The target is a bacterial thioesterase domain-containing protein.

Target sequence: MDTPWPAMEGAHSPFISFIGGRLEEARPGYARISLRGVPALADAWGRMHAGAITAIMDSAVGAALGHLKVQRGRGTAPQATIAMDVSFVAPAASDDELVAEGRVVELDRNVAHGEAELRRRDGSLIARGSFVFVVGEGGRWPRPT

Starting minibinder sequence: SDYYTEEQVQKLIKQVLEESQNPALRKAVKLLLNGGDPEEIKALLLFLSFDEYVAFKVIYKYVKNR

In silico complex, binder last:
């Protein structure tokens, strides 16, 4: 086996790779991203930063949607997150190992809705959220109006 | 596991080559299909958006496993 390209092996995007996220599984409509906490991800109180939690949840849904688009014959259509709604139900330590699971609930023309949960390795829930994406056509962004 | 039929991947390839507005994506896919230099392909991946990276990864797995 050839040496894997660093950007492709376990990587999802430059930002997710930078914070230490790993794409564990991605398929049409589902994805799972793990995050091992490091001190740089701590908030002012030593907990896992809410922004890091939100980022891997968003990216898990984004990966799920990316693969669903390919399955649906829209693999070149761009996507962008346009809304996030995240509820934090328990704190995580900045050094916890966390797993985000993202799922696409609906893809309807130019809009997709997805949901994610973030849990510790032991399965305890840390956060859940809903995410809305705009999705283009034929390699192009949708026109306004 | 294989989540895509050959037909779906061939459609994706055609869509990239005909519809993508990113020359880096088109070139990376052309090089991959023709057995091009892995280091040149790797450099081009730095210029891909998330969606383009997903498309390339799907095509890469198909080519690797055919």
């Amino acid at each position: 086996m050839d040496t894997p390209w660093p950007a492709m092996e376990g990587a999802h995007s430059p930002f997710i790779s930078f914070i230490g996220g790993r794409l564990e599984e991605a398929r049409p409509g589902y994805a799972r991203i793990s995050l091992r906490g490091v001190p740089a991800l701590a908030d002012a109180w030593g907990r896992m930063h809410a922004g890091a939690i939100t980022a891997i949840m968003d990216s898990a849904v984004g990966a799920a949607l990316g693969h669903l688009k390919v399955q649906r014959g829209r693999g070149t259509a761009p996507q962008a997150t346009i809304a996030m709604d995240v509820s934090f139900v328990a704190p995580a330590a900045s050094d916890d190992e966390l797993v985000a699971e993202g799922r696409v609930v609906e893809l309807d023309r130019n809009v997709a809705h997805g949901e994610a949960e973030l849990r510790r390795r032991d399965g305890s829930l840390i956060a859940r959220g809903s995410f809305v994406f705009v999705v283009g056509e034929g390699g192009r962004w949708p026109r306004p109006t | 596991s294989d989540y895509y039929t050959e037909e779906q991947v061939q459609k994706l390839i055609k869509q990239v080559l005909e519809e993508s507005q990113n020359p880096a994506l088109r070139k990376a896919v052309k090089l991959l299909l023709n057995g091009g230099d892995p280091e040149e392909i790797k450099a081009l991946l730095l210029f891909l958006s998330f969606d383009e990276y997903v498309a390339f990864k799907v095509i890469y797995k198909y080519v690797k496993n055919r």

All structures and changes in binding described here are predictions from a computational model, not experimental observations.

The first design combines Q15S, V16D and I41V in the binder, and predicted binding is reduced. Q15, in helix 1, hydrogen bonds to the backbone of target G73, which the shorter serine no longer does. D16 gives up the valine's faint touch on target T76, and the binder's L12 and E19 also lose their hold on this region. V41 and L32 pick up target W5, but the detachment of helix 1 probably outweighs that gain.

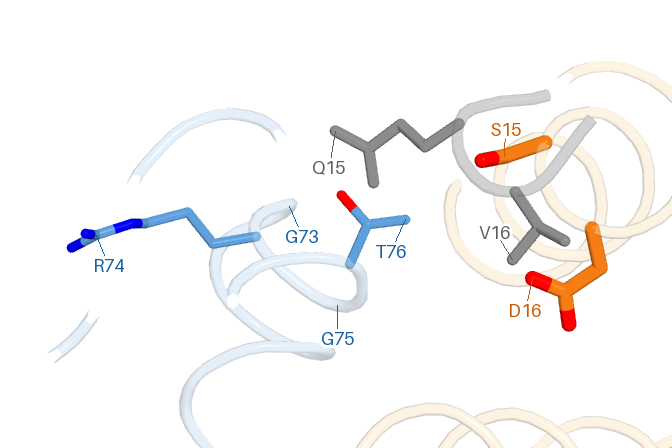
Q15S and V16D near target G73, G75 and T76, with old side chains in gray, new ones in orange and target residues in blue. These views use one predicted model apiece and draw its polar contacts as dashes; only those that persist from model to model count as bonds in the text.

L45E, again on the starting design, is predicted to weaken binding. The leucine in helix 3 rests against target W5 and M8, whereas the glutamate variant cannot be placed on the target with confidence. Putting a carboxylate against these hydrophobic side chains would plausibly cost hydration without supplying a charged partner.

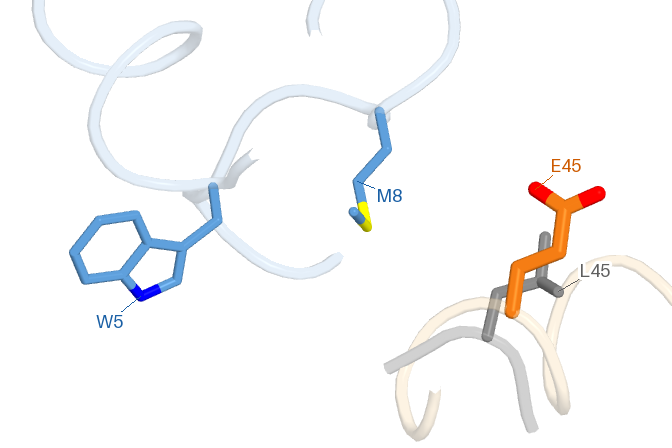
L45E beside target W5 and M8.

F50E, Y53F and Y60W, all in helix 4, are together predicted to improve binding greatly. F50 lay against target H12, G62, A63 and Q79; the glutamate instead hydrogen bonds to S13 and S59, despite the nearby negative charge of target D58. F53 loses the tyrosine's hydrogen bond to the backbone of target M8 but extends its packing from M8 to A11 and H12. The larger W60 keeps target W5 and M8 and adds E9, while the binder's K57 gains hydrogen bonds to the backbone of M8 and E9. Helix 4 seems better seated against the target's N-terminal segment, although no one substitution can be credited. This design becomes the running best.

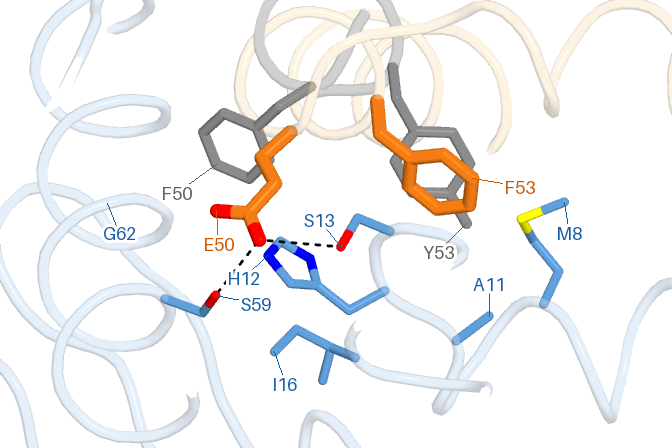
F50E and Y53F with target M8, A11, H12, S13 and S59.

With Y4V, Q15I and V54N added, predicted binding is sharply reduced, and no reliable complex emerges. In the running best, Y4 in the binder's N-terminal loop contacts target P28, H67, V70 and Q71 and hydrogen bonds to H67. Valine has neither its reach nor its hydroxyl. I15 cannot make the glutamine's bond to target G73, and N54 puts a polar amide where valine fits against target A63, G66 and H67. Any of these could contribute.

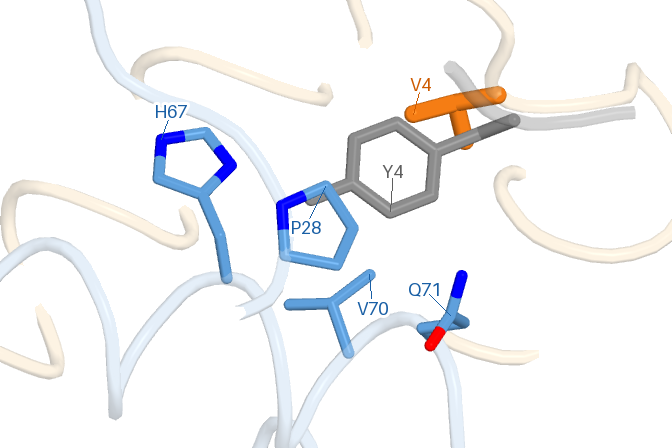
Y4V, laid onto the earlier design's pose, with target P28, H67, V70 and Q71.

V58F alone is predicted to be severely damaging. The valine in helix 4 only grazes target H67 and V70, yet with phenylalanine there is no trustworthy binding mode. A light contact need not mean spare room, and the ring may be too large to let the helices meet.

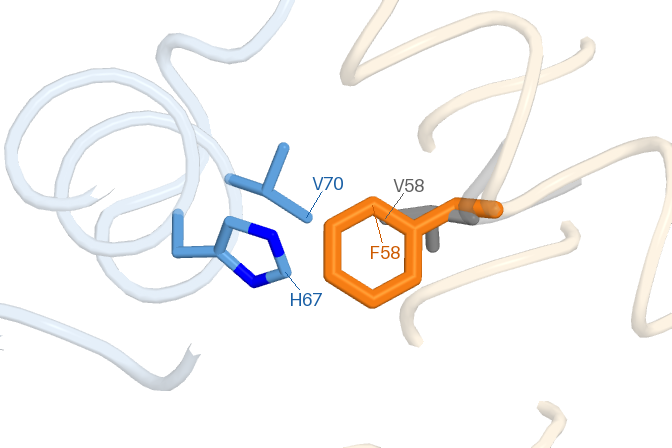
V58F next to target H67 and V70.

A55V is predicted to stabilize the complex. The alanine in helix 4 scarcely reaches target G75, whereas valine sits properly against it. The binder's I41 also gains contact with target W5, and E50 with H12. Glycine leaves its backbone exposed, and the added methyl groups likely fill a small gap above it. The running best now carries A55V along with F50E, Y53F and Y60W.

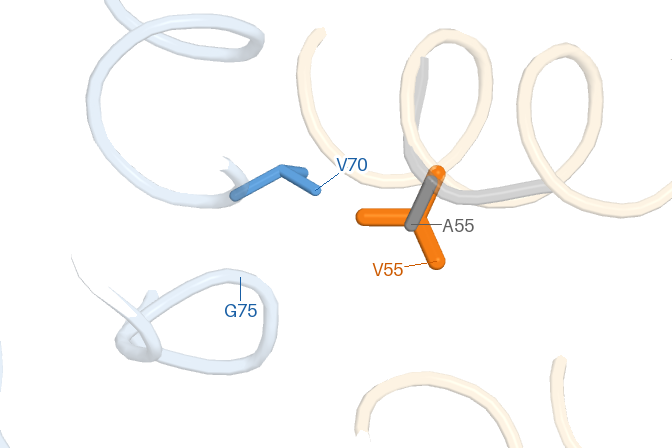
A55V with target V70 and G75.

Q15Y is predicted to impair binding substantially. The tyrosine leans on target T76 but forfeits the hydrogen bond to the G73 backbone. The binder also loses the bond from E19 to T76 and the contacts of V55 with G75 and E50 with H12. As with serine and isoleucine, the replacement seems unable to match glutamine's combination of length and a terminal amide.

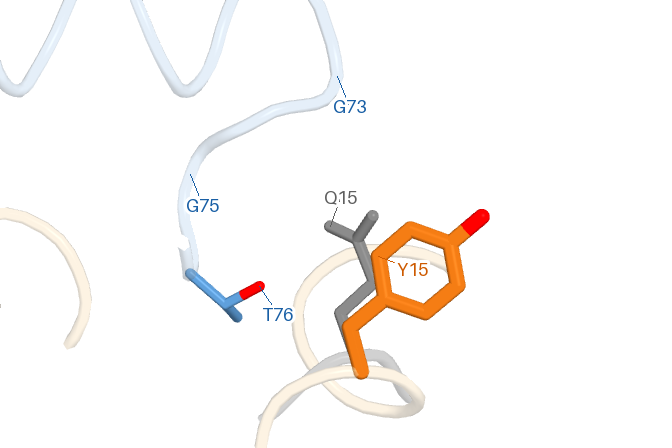
Q15Y beside target G73, G75 and T76.

For Y3E, L45Y and E50D together, predicted binding is reduced. E3 keeps target P28 but loses the tyrosine's contact with R27, while Y45 lies more fully against target M8 than the leucine does at this stage. D50 hydrogen bonds to target S13 and S59 but no longer engages H12, and the binder's D51 loses its bond to the backbone of target Q79. The shorter acid may shift this end of helix 4, though the loss of Y3 could matter too.

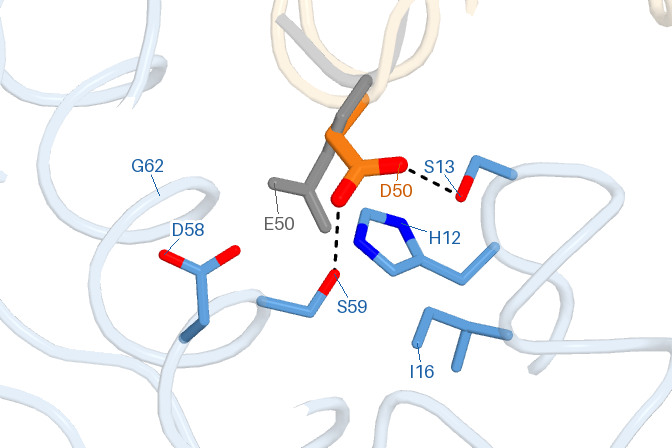
E50D among target H12, S13, D58 and S59.

The combination E50D, D51E and V55A is predicted to destabilize the complex markedly. D50 retains only target S13. E51 keeps the backbone bond to target Q79 and touches P78, but lacks the aspartate's salt bridge to target K69. A55 withdraws from target G75, undoing the earlier gain, and helix 3 loses contacts with target W5 and P14. Preserving both negative charges is not enough here, perhaps because their exact placement matters.

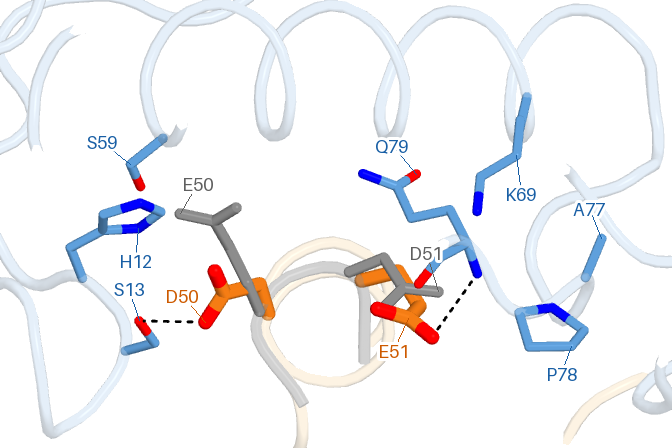
D51E and E50D with target H12, S13, S59, K69 and Q79.

L32Y, E50R and K57H are predicted to weaken binding considerably. R50 looks well matched, forming a salt bridge with target D58 and hydrogen bonds to S59 and T81. However, Y32 in helix 2 loses the leucine's contact with target W5. H57 also bonds only to the backbone of target M8, where lysine reaches E9 and A11 as well. These losses may outweigh the new ion pair, or arginine may itself carry a cost.

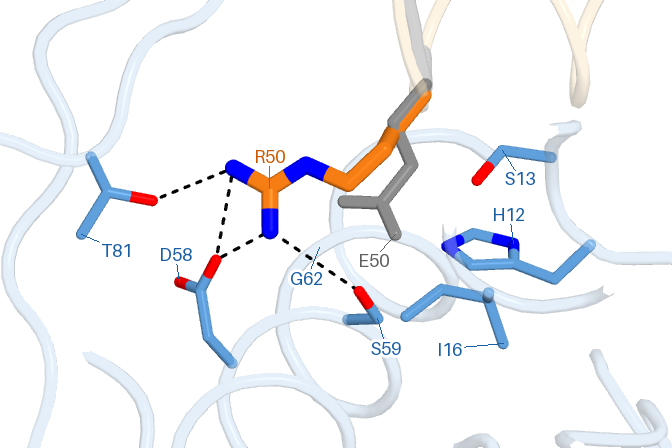
E50R with target H12, D58, S59 and T81.

Predicted binding is also much reduced with E19N, Q21Y and D51V. N19 loses the glutamate's hydrogen bond to target T76 and its contact with G138. Y21, like the glutamine before it, just brushes target G139 and R140. V51 still touches target Q79 but can neither bond to its backbone nor pair with K69, and the binder's L46, V55 and W60 each lose a contact. The missing polar anchors are the likeliest cause.

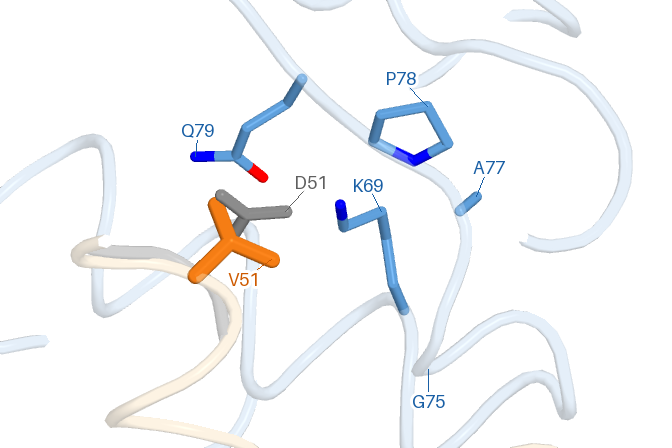
D51V near target K69, P78 and Q79.

E50L leaves predicted binding essentially unchanged, and the running best keeps its glutamate. Leucine gives up the hydrogen bonds to target H12 and S59, but nestles against both residues and against G62 and A63. It also removes the like charge beside target D58. Hydrophobic packing and relief of repulsion apparently balance the lost bonds, which suggests that the large earlier gain did not depend on having a carboxylate here.

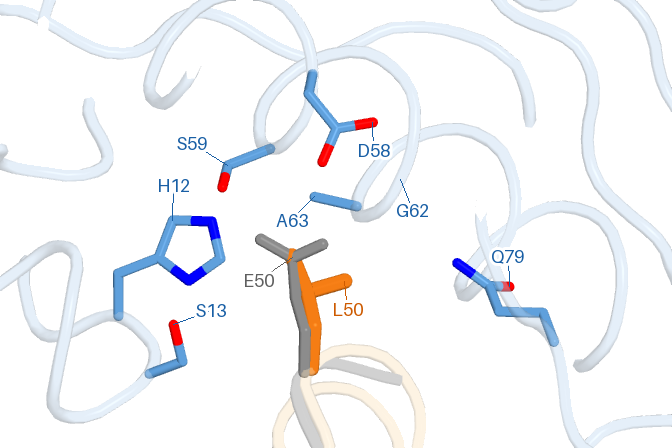
E50L among target H12, D58, S59, G62 and A63.

D51L, one residue along, is predicted to be highly damaging. Leucine makes contact with target K69, P78 and Q79, but both the salt bridge and the backbone hydrogen bond disappear. The binder's I41, E50 and V55 lose packing as well. This single substitution shows how much the model favors aspartate here, and the glutamate and valine variants, which also lack the K69 bridge, fit that reading.

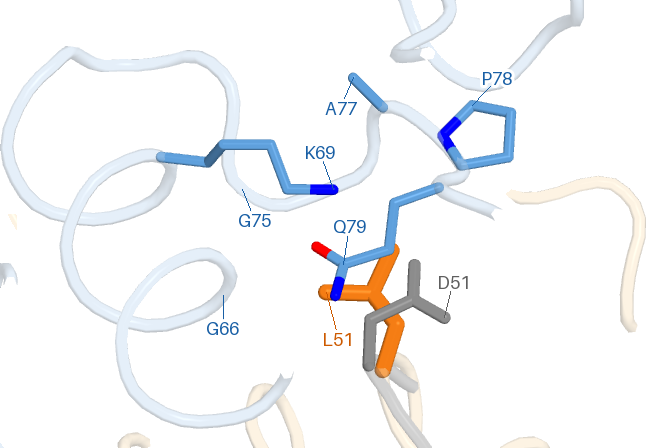
D51L with target K69, P78 and Q79.

Introducing L48I, E50P and K57D is predicted to impair binding. I48, in the loop before helix 4, loses a marginal contact with target P14. P50 touches target H12 and S13 but makes none of the glutamate's hydrogen bonds. D57 has no lasting contact, plausibly because a short acid cannot donate to backbone carbonyls as lysine can. W60 gains target T3 and P4, but the binder's L46, F53 and V54 each lose a neighbor.

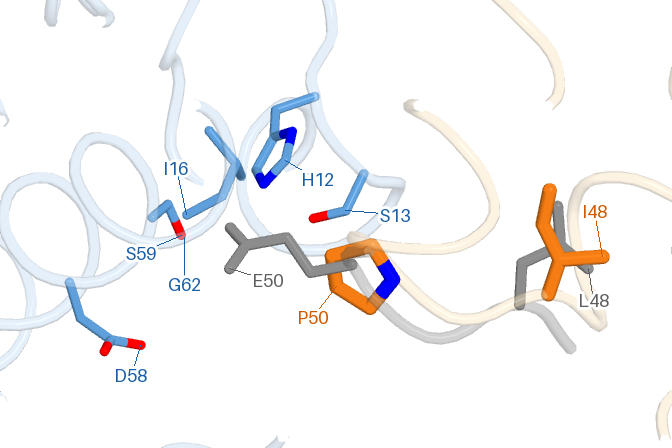
E50P and L48I with target H12, S13 and S59.

K42E, K57F and K64E are together predicted to destabilize the complex. Position 42 trades target P4 for W5. F57 keeps the contact with target M8 but has no side-chain donor for the backbone of M8, E9 and A11. E64 removes the lysine's salt bridge to target E9. Helix 4 thus loses polar links to the same target segment from two positions, a likely reason for the decline.

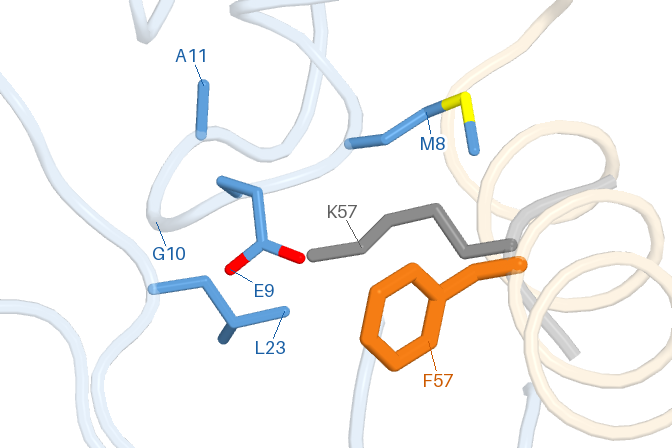
K57F beside target M8, E9 and A11.

With P38N, E50D and K57I, predicted binding is reduced. N38 stays against target W5, as the proline does. D50 again bonds to target S13 and S59 while losing H12, and the binder's D51 again loses its bond to target Q79. I57 makes only glancing contact with target M8 and no backbone bonds. Both changes in helix 4 are plausible contributors, but they cannot be separated.

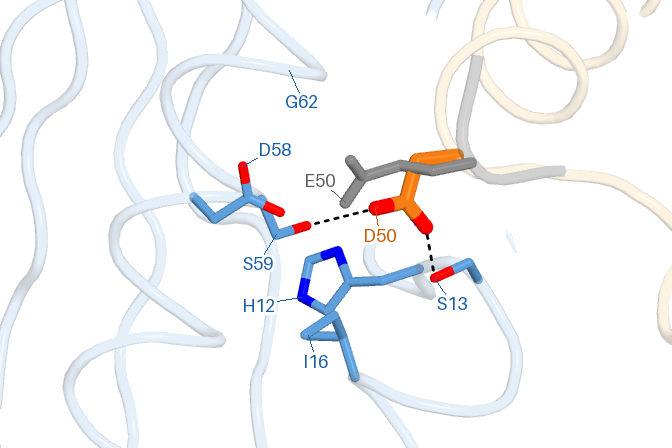
E50D with target H12, S13, D58 and S59.

K57G, V58G and K64H are predicted to weaken binding drastically, leaving the binder without a dependable placement. The substitutions remove K57's backbone bonds, V58's light touch on target H67 and the lysine that pairs with target E9. Adjacent glycines may also loosen helix 4 itself, which carries much of the interface.

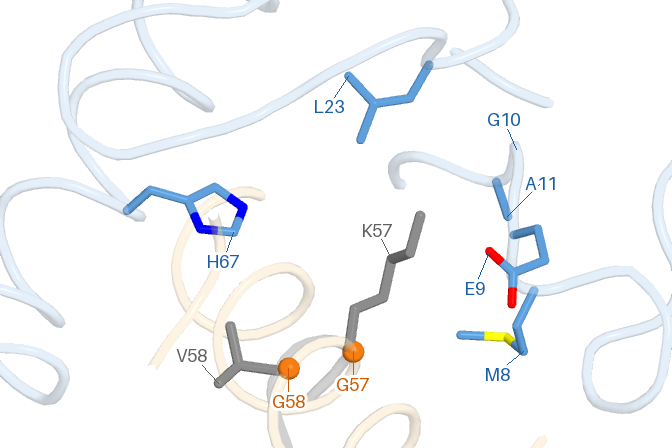
K57G and V58G, laid onto the earlier design's pose, with target M8, E9, A11 and H67.

The best design overall carries F50E, Y53F, A55V and Y60W. Its interface is modelled with confidence, and its predicted binding is greatly improved over the start.

Final sequence: SDYYTEEQVQKLIKQVLEESQNPALRKAVKLLLNGGDPEEIKALLLFLSEDEFVVFKVIWKYVKNR

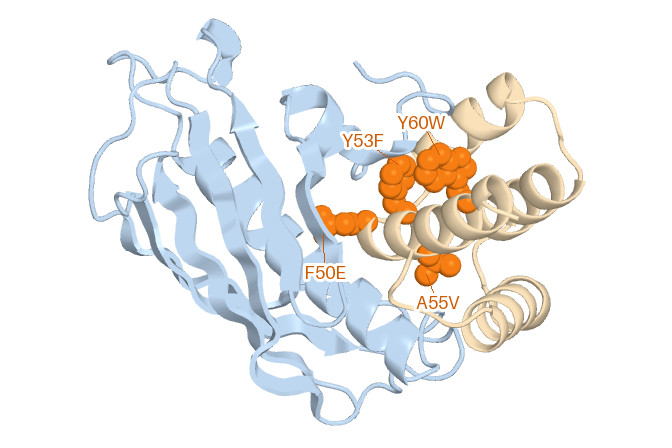
The whole final complex, with the target in pale blue, the binder in pale orange and the side chains that differ from the start as orange spheres.

The predictions favor a binder that grips this target mainly through helix 4. The clearest polar preferences, each tested alone, are aspartate at 51, for target K69 and the Q79 backbone, and glutamine at 15, for the G73 backbone. Hydrophobic or aromatic replacements at these positions fare poorly even when they make new contacts. Valine is preferred to alanine at 55, against target G75, and to phenylalanine at 58. Position 50 accepts glutamate or leucine about equally, whereas aspartate, arginine and proline appear only in designs predicted to bind more weakly.

Evidence from combined substitutions supports aromatic F53 and W60 against the target's N-terminal segment around M8, with lysines at 57 and 64 for its backbone and E9. It also supports keeping Y4 and V54 against the target helix bearing H67, and E19 beside target T76. The predictions argue against an acid at 45 near target W5 and M8, glycines within helix 4, and trading a well-placed hydrogen bond or salt bridge at 15, 51 or 57 for extra packing.